# A minibinder at the surface of transcription elongation factor 1 homolog

The binder covers a patch of transcription elongation factor 1 homolog where a helix, carrying both acidic and nonpolar side chains, lies beside a set of loops.

Target sequence: MGKRKSKRKAPTKAKAVMPLDTQFNCPFCNHERVCEVKMDREKNVGYISCRVCSEDFQTNINYLSEPIDVYSDWVDACEQANNA

Starting binder, 72 residues: SPAAMVKIMRAQLMRFQEANERLLARLKAMAGEDDPEMHRQIRRLEKLIRANEKIIKMWLQWIRRYEALENQ

Predicted starting complex, target first:
């Protein structure tokens, strides 16, 4: 069994409790893992909302889009509005 | 009061910065891996860290605005 001890490179031993792209922190209220993304593949729209402060956002998506991309678009929109 | 809000915002920002630093440390530990699945996780983590950096900048701007109100 000539192995390098997967123990050094294995990401499975720590907190794999949540994939990074499932639930996100809210940019408005800063509560952890309260923002949920919904991908509507029929309309090509991604939705994200905070269950604590009810802030929400929608943006266009494509076949390659992932929940993190919807979150990133939301944060960009927040940044633009803050600078206006 | 603006002073109370600034203290709350600074505490939240500190925790968020520390969490983001841990994500960056995880990203650096993943660097140089040839595993395709690991590369996908790296890409997602990079996007999350970038988004978090923008949030940190916005909160710093909000803190500075509230501090200006406190000085009035």
């Amino acid at each position: 069994m000539g192995k390098r001890k997967s123990k050094r490179k294995a990401p499975t031993k720590a907190k794999a409790v949540m994939p990074l792209d499932t639930q996100f922190n809210c940019p408005f209220c800063n509560h952890e893992r309260v923002c949920e993304v919904k991908m509507d593949r029929e309309k090509n729209v991604g939705y994200i909302s905070c269950r604590v402060c009810s802030e929400d956002f929608q943006t266009n998506i494509n076949y390659l889009s992932e929940p993190i991309d919807v979150y990133s678009d939301w944060v960009d929109a927040c940044e633009q509005a803050n600078n206006a | 009061s603006p002073a109370a809000m600034v203290k709350i915002m600074r505490a939240q920002l500190m925790r968020f910065q520390e969490a983001n630093e841990r994500l960056l440390a995880r990203l650096k530990a993943m660097a140089g891996e040839d595993d395709p699945e690991m590369h996908r996780q790296i890409r997602r983590l990079e996007k999350l860290i970038r988004a978090n950096e923008k949030i940190i900048k916005m909160w710093l701007q909000w803190i500075r605005r509230y501090e200006a109100l406190e000085n009035q």

All structures and binding outcomes here are computed predictions, not measurements. Each step makes one or more substitutions in the template, meaning the best design so far, and is compared with it. Substitutions are carried forward only when the step improves on the template.

At the start, the binder's second helix supplies most of the interface, while its first helix reaches the target loop bearing Asn25 and Asn30.

## Around the target's Asn30 loop

Step 1 changes Gln12 to Asn in the first helix. The predicted interaction is essentially unaffected. Gln12 makes a backbone hydrogen bond with target Asn30, whereas the shorter Asn only grazes that residue, so the bond seems dispensable in this template.

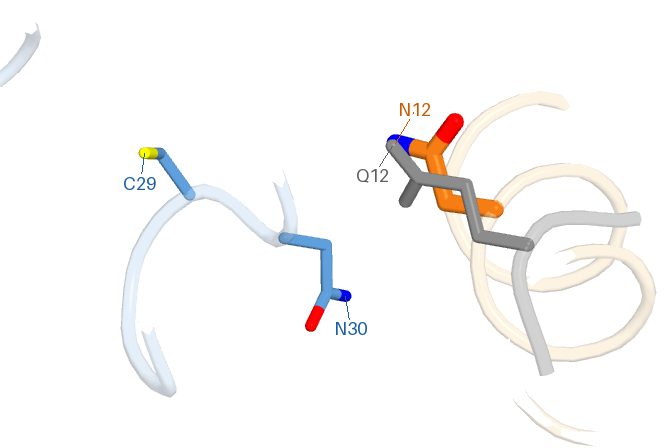
Gln12 to Asn, with the old side chain in gray, the new one in orange, and target Cys29 and Asn30 in blue. Here and below, any dashes link polar atoms that lie close in one sampled model; some don't hold up in repeat predictions, and the text doesn't count them.

Step 2 combines Gln12 to Thr with Ile55 to Tyr in the second helix. This variant is predicted to lower affinity greatly. Ile55 rests against target Pro27 and Val75, and a bulky Tyr may not fit there. However, the variant cannot be placed reliably on the target, and neither substitution can be blamed alone.

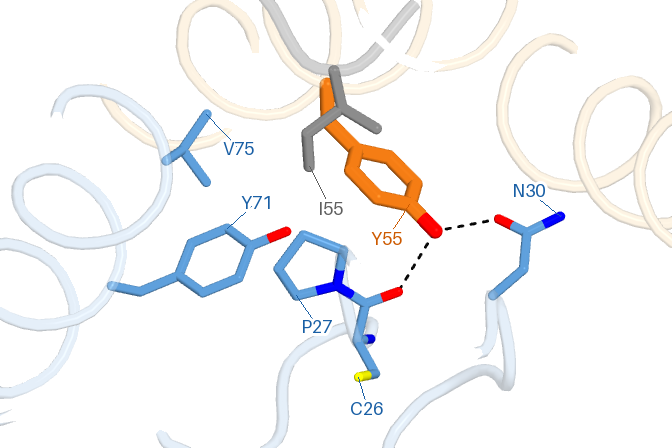
Ile55 to Tyr near target Pro27, Tyr71 and Val75.

Step 3 changes Phe16 to Val in the first helix. Modelled binding is likely on par with the template's. Phe16 lies against target Asn25; the smaller Val only brushes target Asn30. New packing of binder Gln12 and Arg44 against target Asn30 and Ile68, respectively, may compensate.

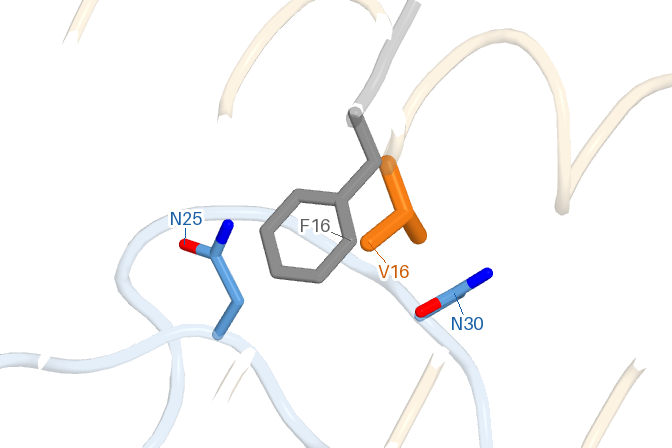
Phe16 to Val beside target Asn25 and Asn30.

## Along the target helix

Step 4 changes Lys54 to Ala in the second helix. This binder is predicted to underperform the template. Lys54 lies across target Val75 and Glu79 and forms a salt bridge with target Asp76. Ala has neither the reach nor the charge for this, which probably explains the loss.

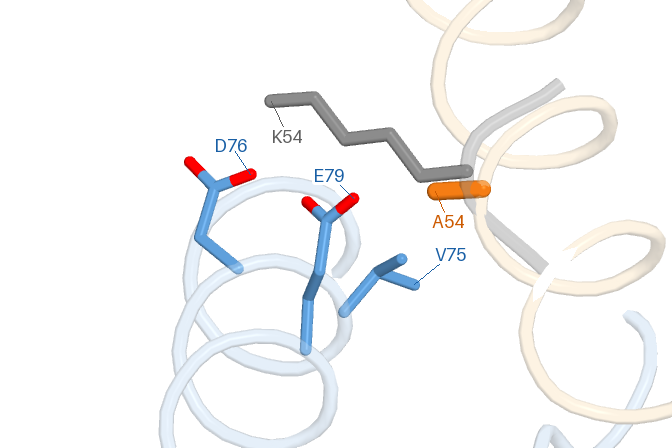
Lys54 to Ala opposite target Val75, Asp76 and Glu79.

Step 5 changes Lys54 to Arg. The computed interaction suffers greatly. Arg still meets target Val75 and forms salt bridges with both Asp76 and Glu79. Elsewhere, binder Ala51 loses target Val75, while binder Arg44 gains target Leu20. The broader charged group may disturb how the helices meet, but the contacts do not clearly explain so large a drop.

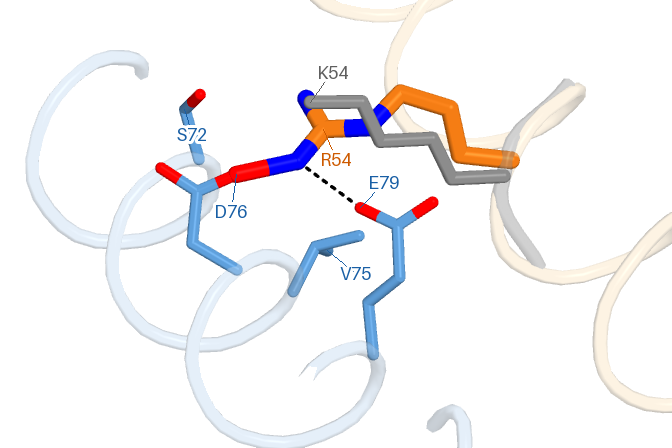
Lys54 to Arg with target Ser72, Val75, Asp76 and Glu79.

Step 6 changes Gln61 to Phe, further along the second helix. The variant is expected to preserve affinity. A hydrogen bond to target Asn82 gives way to a glancing contact, perhaps tolerated because binder Trp62 and Arg65 also bond to that residue.

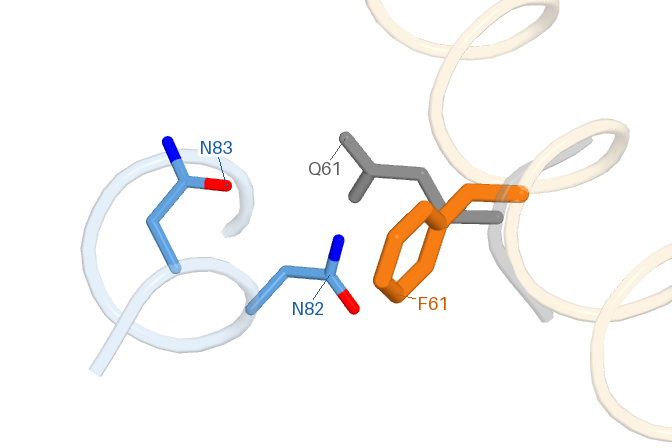
Gln61 to Phe near target Asn82 and Asn83.

## The binder's first helix

Step 7 changes Phe16 to Trp. Predicted binding is likely tighter than the template's, and Trp16 is carried forward. Where Phe meets only target Asn25, Trp spreads over Asn25, Cys26, Pro27 and Asn30 and hydrogen-bonds to Asn30. Its larger ring and NH donor plausibly suit a loop offering both packing surface and polar groups. Binder Gln12 also engages target Asn30 more fully, while binder Trp59 loses its packing there.

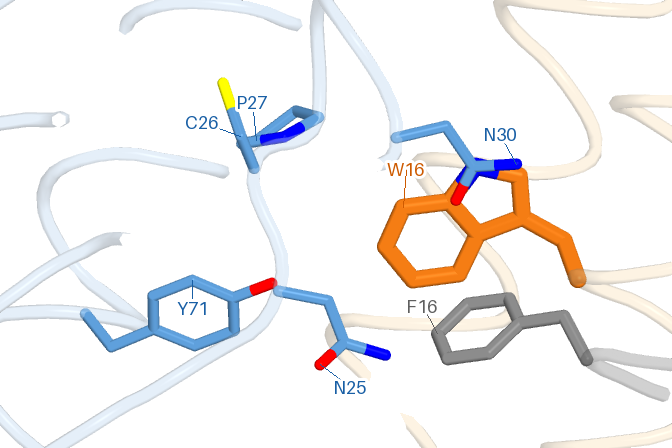
Phe16 to Trp with target Asn25, Cys26, Pro27 and Asn30.

Step 8 changes Asn20 to Arg, one turn along. This binder outperforms the template in the prediction and replaces it. Neither side chain holds a lasting contact with the target. Binder Trp62 gains packing against target Phe28, and binder Gln12 loses its packing against target Asn30, so the benefit may be indirect.

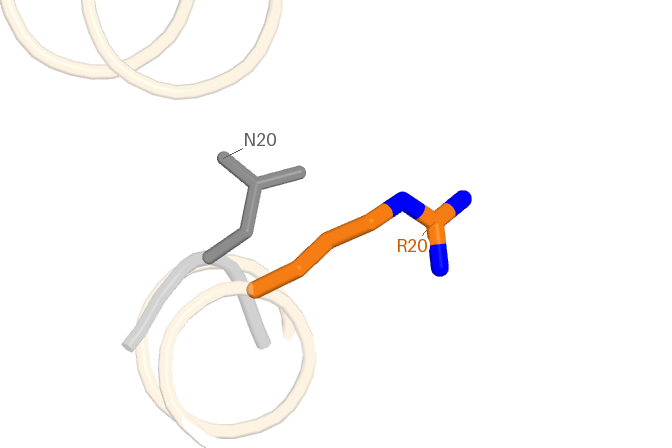
Asn20 to Arg, with no target residue near enough to draw.

## Near target Ile68 and Met18

Step 9 changes Lys47 to Arg in the second helix. The modelled interaction suffers severely. Both side chains lie against target Ile68 and pair with the charge of target Asp69, so the local contacts offer no explanation. Further away, binder Trp62 loses target Phe28, which may contribute.

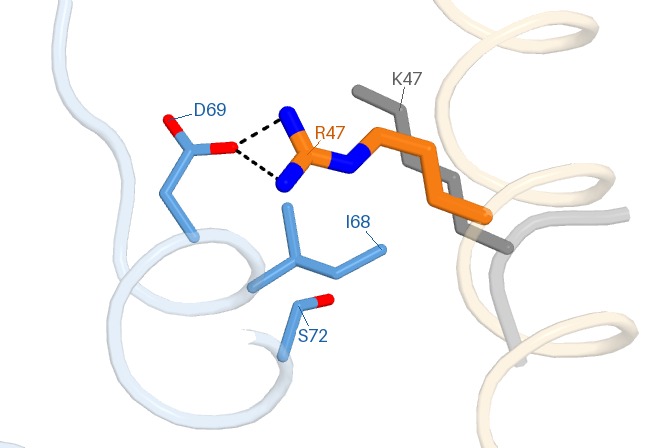
Lys47 to Arg beside target Ile68, Asp69 and Ser72.

Step 10 changes Gln41 to Arg, early in the second helix. The variant is predicted to leave affinity about the same. Gln41 only skims target Met18, while the longer Arg settles against it. Extra packing at this edge apparently adds little.

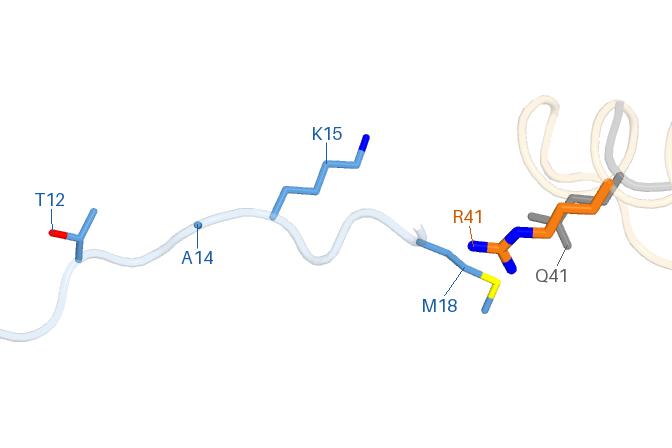
Gln41 to Arg near target Lys15 and Met18.

Step 11 pairs Glu37 to Asp with Lys47 to Arg, both in the second helix. Computed binding is likely far looser than the template's. Position 37 has no persistent target contact either way. Arg47 keeps the salt bridge to target Asp69 but loses target Ile68. Binder Trp62 again loses target Phe28, although binder Lys54 gains a bridge to target Glu79. Step 9 suggests that Arg47 alone could account for the drop.

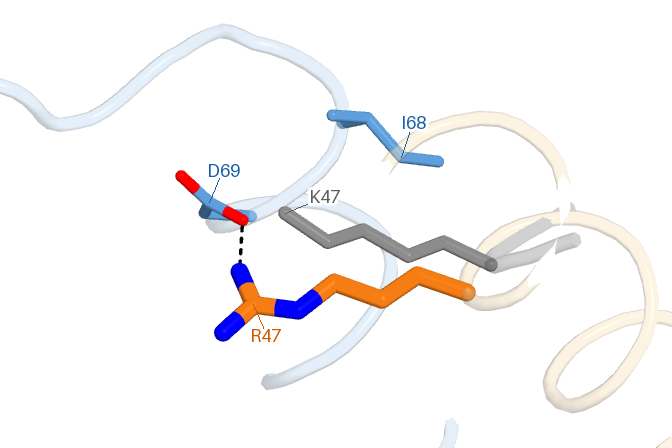
Lys47 to Arg with target Ile68 and Asp69.

Step 12 combines Asp35 to Pro, in a binder loop, with Gln41 to Asn. This binder is expected to underperform the template. Neither residue at position 35 holds onto the target, and Asn41, like Gln, just brushes target Met18. The contacts leave the loss unexplained, though Pro restricts the backbone and Asn generally suits helices less well than Gln.

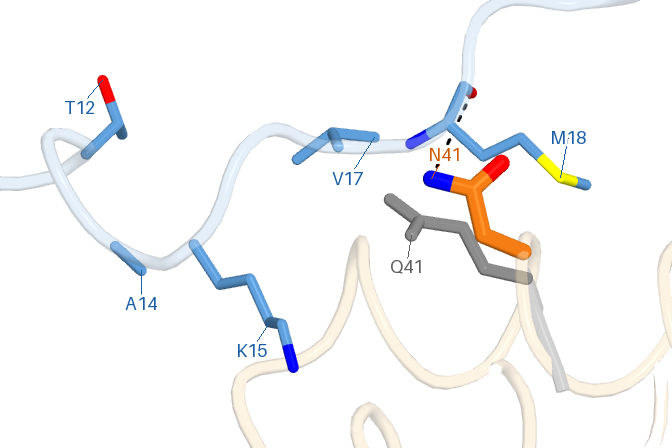
Gln41 to Asn near target Lys15, Val17 and Met18.

Step 13 changes Leu48 to Phe in the second helix. The predicted interaction suffers heavily. Leu48 nestles against target Ile68 and Tyr71; Phe keeps Ile68 but trades Tyr71 for target Asp21 and Phe24. Binder Gln41 gains a hydrogen bond to the backbone of target Met18, while binder Gln12 loses its backbone bond and binder Trp62 loses target Phe28. These scattered changes suggest that the rigid ring shifts how the binder sits.

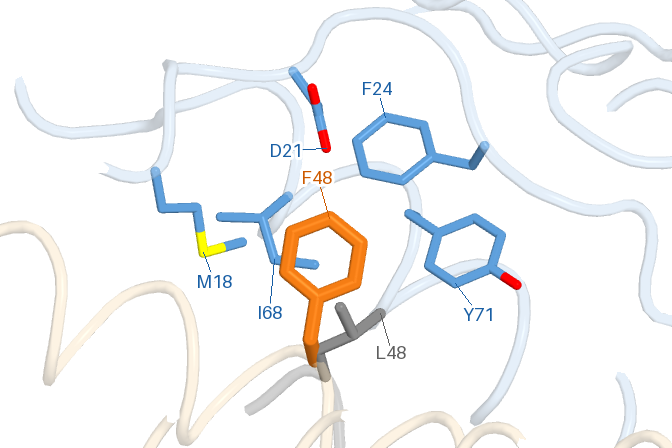
Leu48 to Phe among target Asp21, Phe24, Ile68 and Tyr71.

Step 14 changes Lys47 to Ser. The variant is predicted to lower affinity sharply. Ser still touches target Ile68 but cannot form the salt bridge to Asp69, and new packing of binder Leu48 against target Phe24 does not make up for it. Since Arg also fares badly here, the site seems to need both the charge and the shape of Lys.

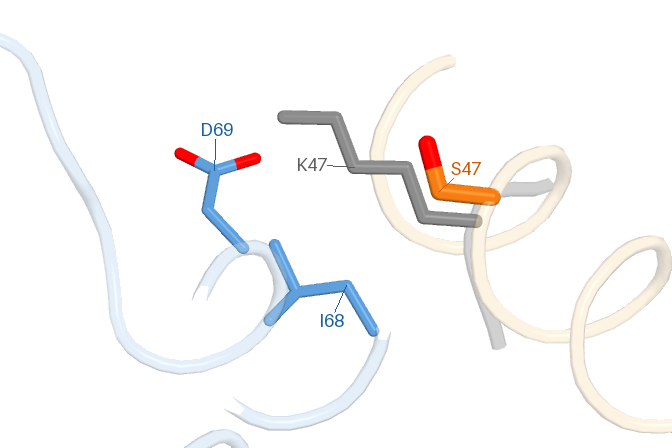
Lys47 to Ser opposite target Ile68 and Asp69.

## Across both binder helices

Step 15 changes Lys57 to His in the second helix. Modelled binding is likely level with the template's. Lys57 scarcely reaches target Glu79 and His makes no lasting contact, so this position appears peripheral.

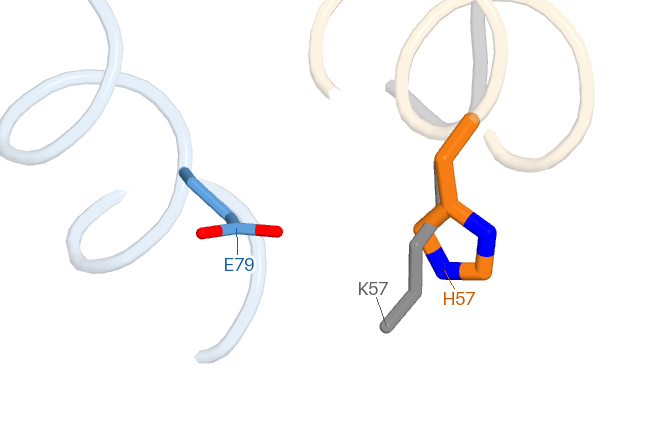
Lys57 to His near target Glu79.

Step 16 combines Arg15 to Ala with Trp16 to Phe in the first helix. This binder falls short of the template in the prediction. Position 15 only grazes target Asn30 either way. Phe16 keeps target Cys26 and Pro27 but gives up Asn25 and Asn30, and binder Gln12 loses its hydrogen bonding to Asn30. Step 7 points to the loss of Trp as a likely cause, although the effect of Ala15 is not isolated.

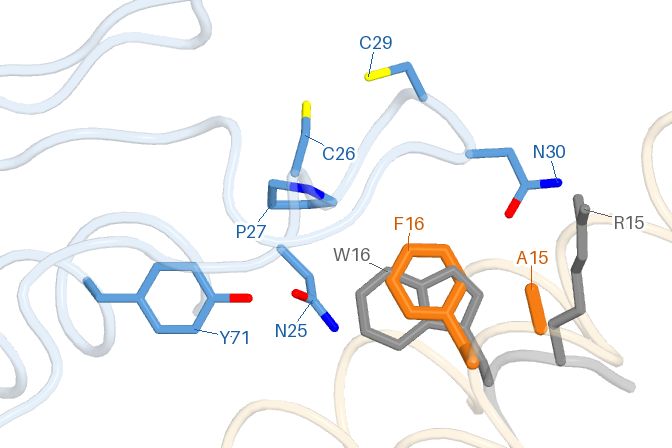
Trp16 to Phe and Arg15 to Ala with target Asn25, Cys26, Pro27 and Asn30.

Step 17 combines Ala19 to Glu in the first helix with Met58 to Leu in the second. The computed interaction benefits, and both enter the template. Glu19 comes just within reach of target Asn25, where Ala had no stable contact. Leu58, like Met, lies against target Cys78, Glu79 and Asn82. Binder Gln12 and Leu48 gain packing against target Asn30 and Phe24, respectively, while binder Ala51 loses target Val75. The less flexible Leu or the longer Glu might help, but neither can be credited alone.

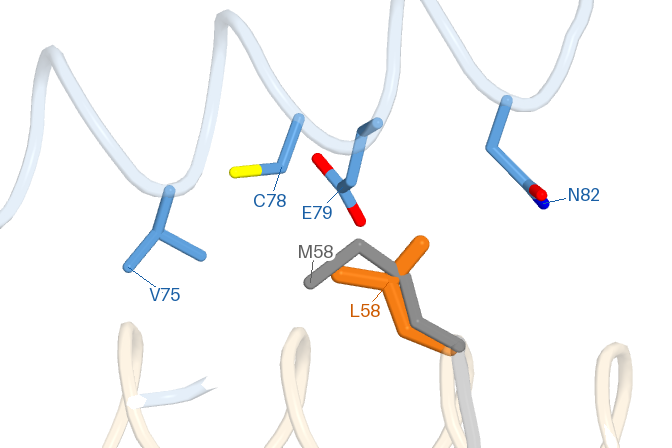
Met58 to Leu with target Val75, Cys78, Glu79 and Asn82.

Step 18 changes Leu48 to Glu. The variant is expected to lower affinity. Leu48 now sits against target Phe24, Ile68 and Tyr71. Glu keeps only Ile68 and brings a negative charge near target Asp21, so lost nonpolar packing and repulsion probably both contribute.

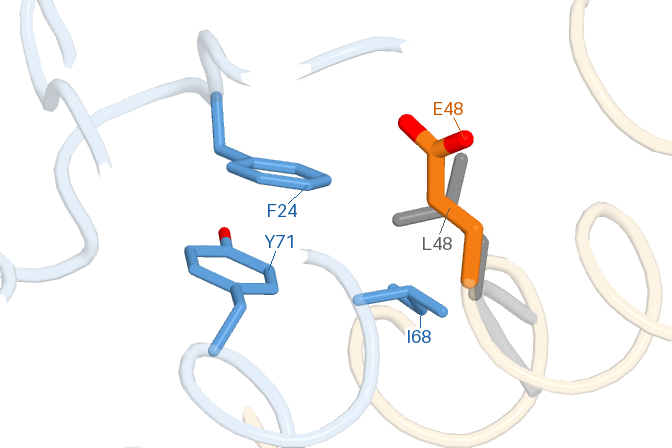
Leu48 to Glu among target Phe24, Ile68 and Tyr71.

## The interface as a whole

The best design comes from step 17 and carries Phe16 to Trp, Ala19 to Glu, Asn20 to Arg and Met58 to Leu. It is predicted to bind far better than the starting binder, and its interface is modelled with confidence.

Final binder: SPAAMVKIMRAQLMRWQEERERLLARLKAMAGEDDPEMHRQIRRLEKLIRANEKIIKLWLQWIRRYEALENQ

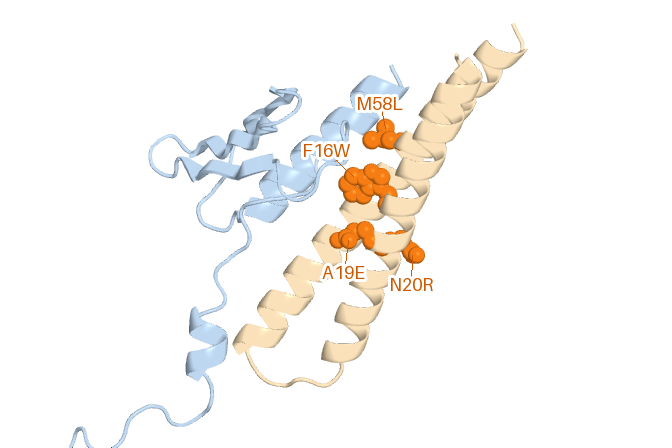
The final complex, with the target in pale blue, the binder in pale orange, and side chains that differ from the start as orange spheres.

Against this target, the predictions favor a nonpolar strip on the binder's second helix. Leu48, Ala51, Ile55 and Leu58 together cover target Phe24, Pro27 and the helix from Ile68 to Asn82. Beside that strip they favor Lys specifically at positions 47 and 54, paired with target Asp69 and Asp76. At the target's Asn30 loop they favor Trp16, a large ring that can also hydrogen-bond. Arg20 helps without steady contact, and Glu19 and Leu58 are supported only as a pair.

Binder Trp59 bonds to the backbone of target Pro27, and binder Trp62 and Arg65 bond to target Asn82, though no step tests these three. Binder positions 12, 41, 57 and 61 each tolerate the single substitution tried there. The predictions argue against swapping either key Lys for Arg or a small neutral residue, against an aromatic ring or a negative charge at position 48, and against combining Thr12 with Tyr55.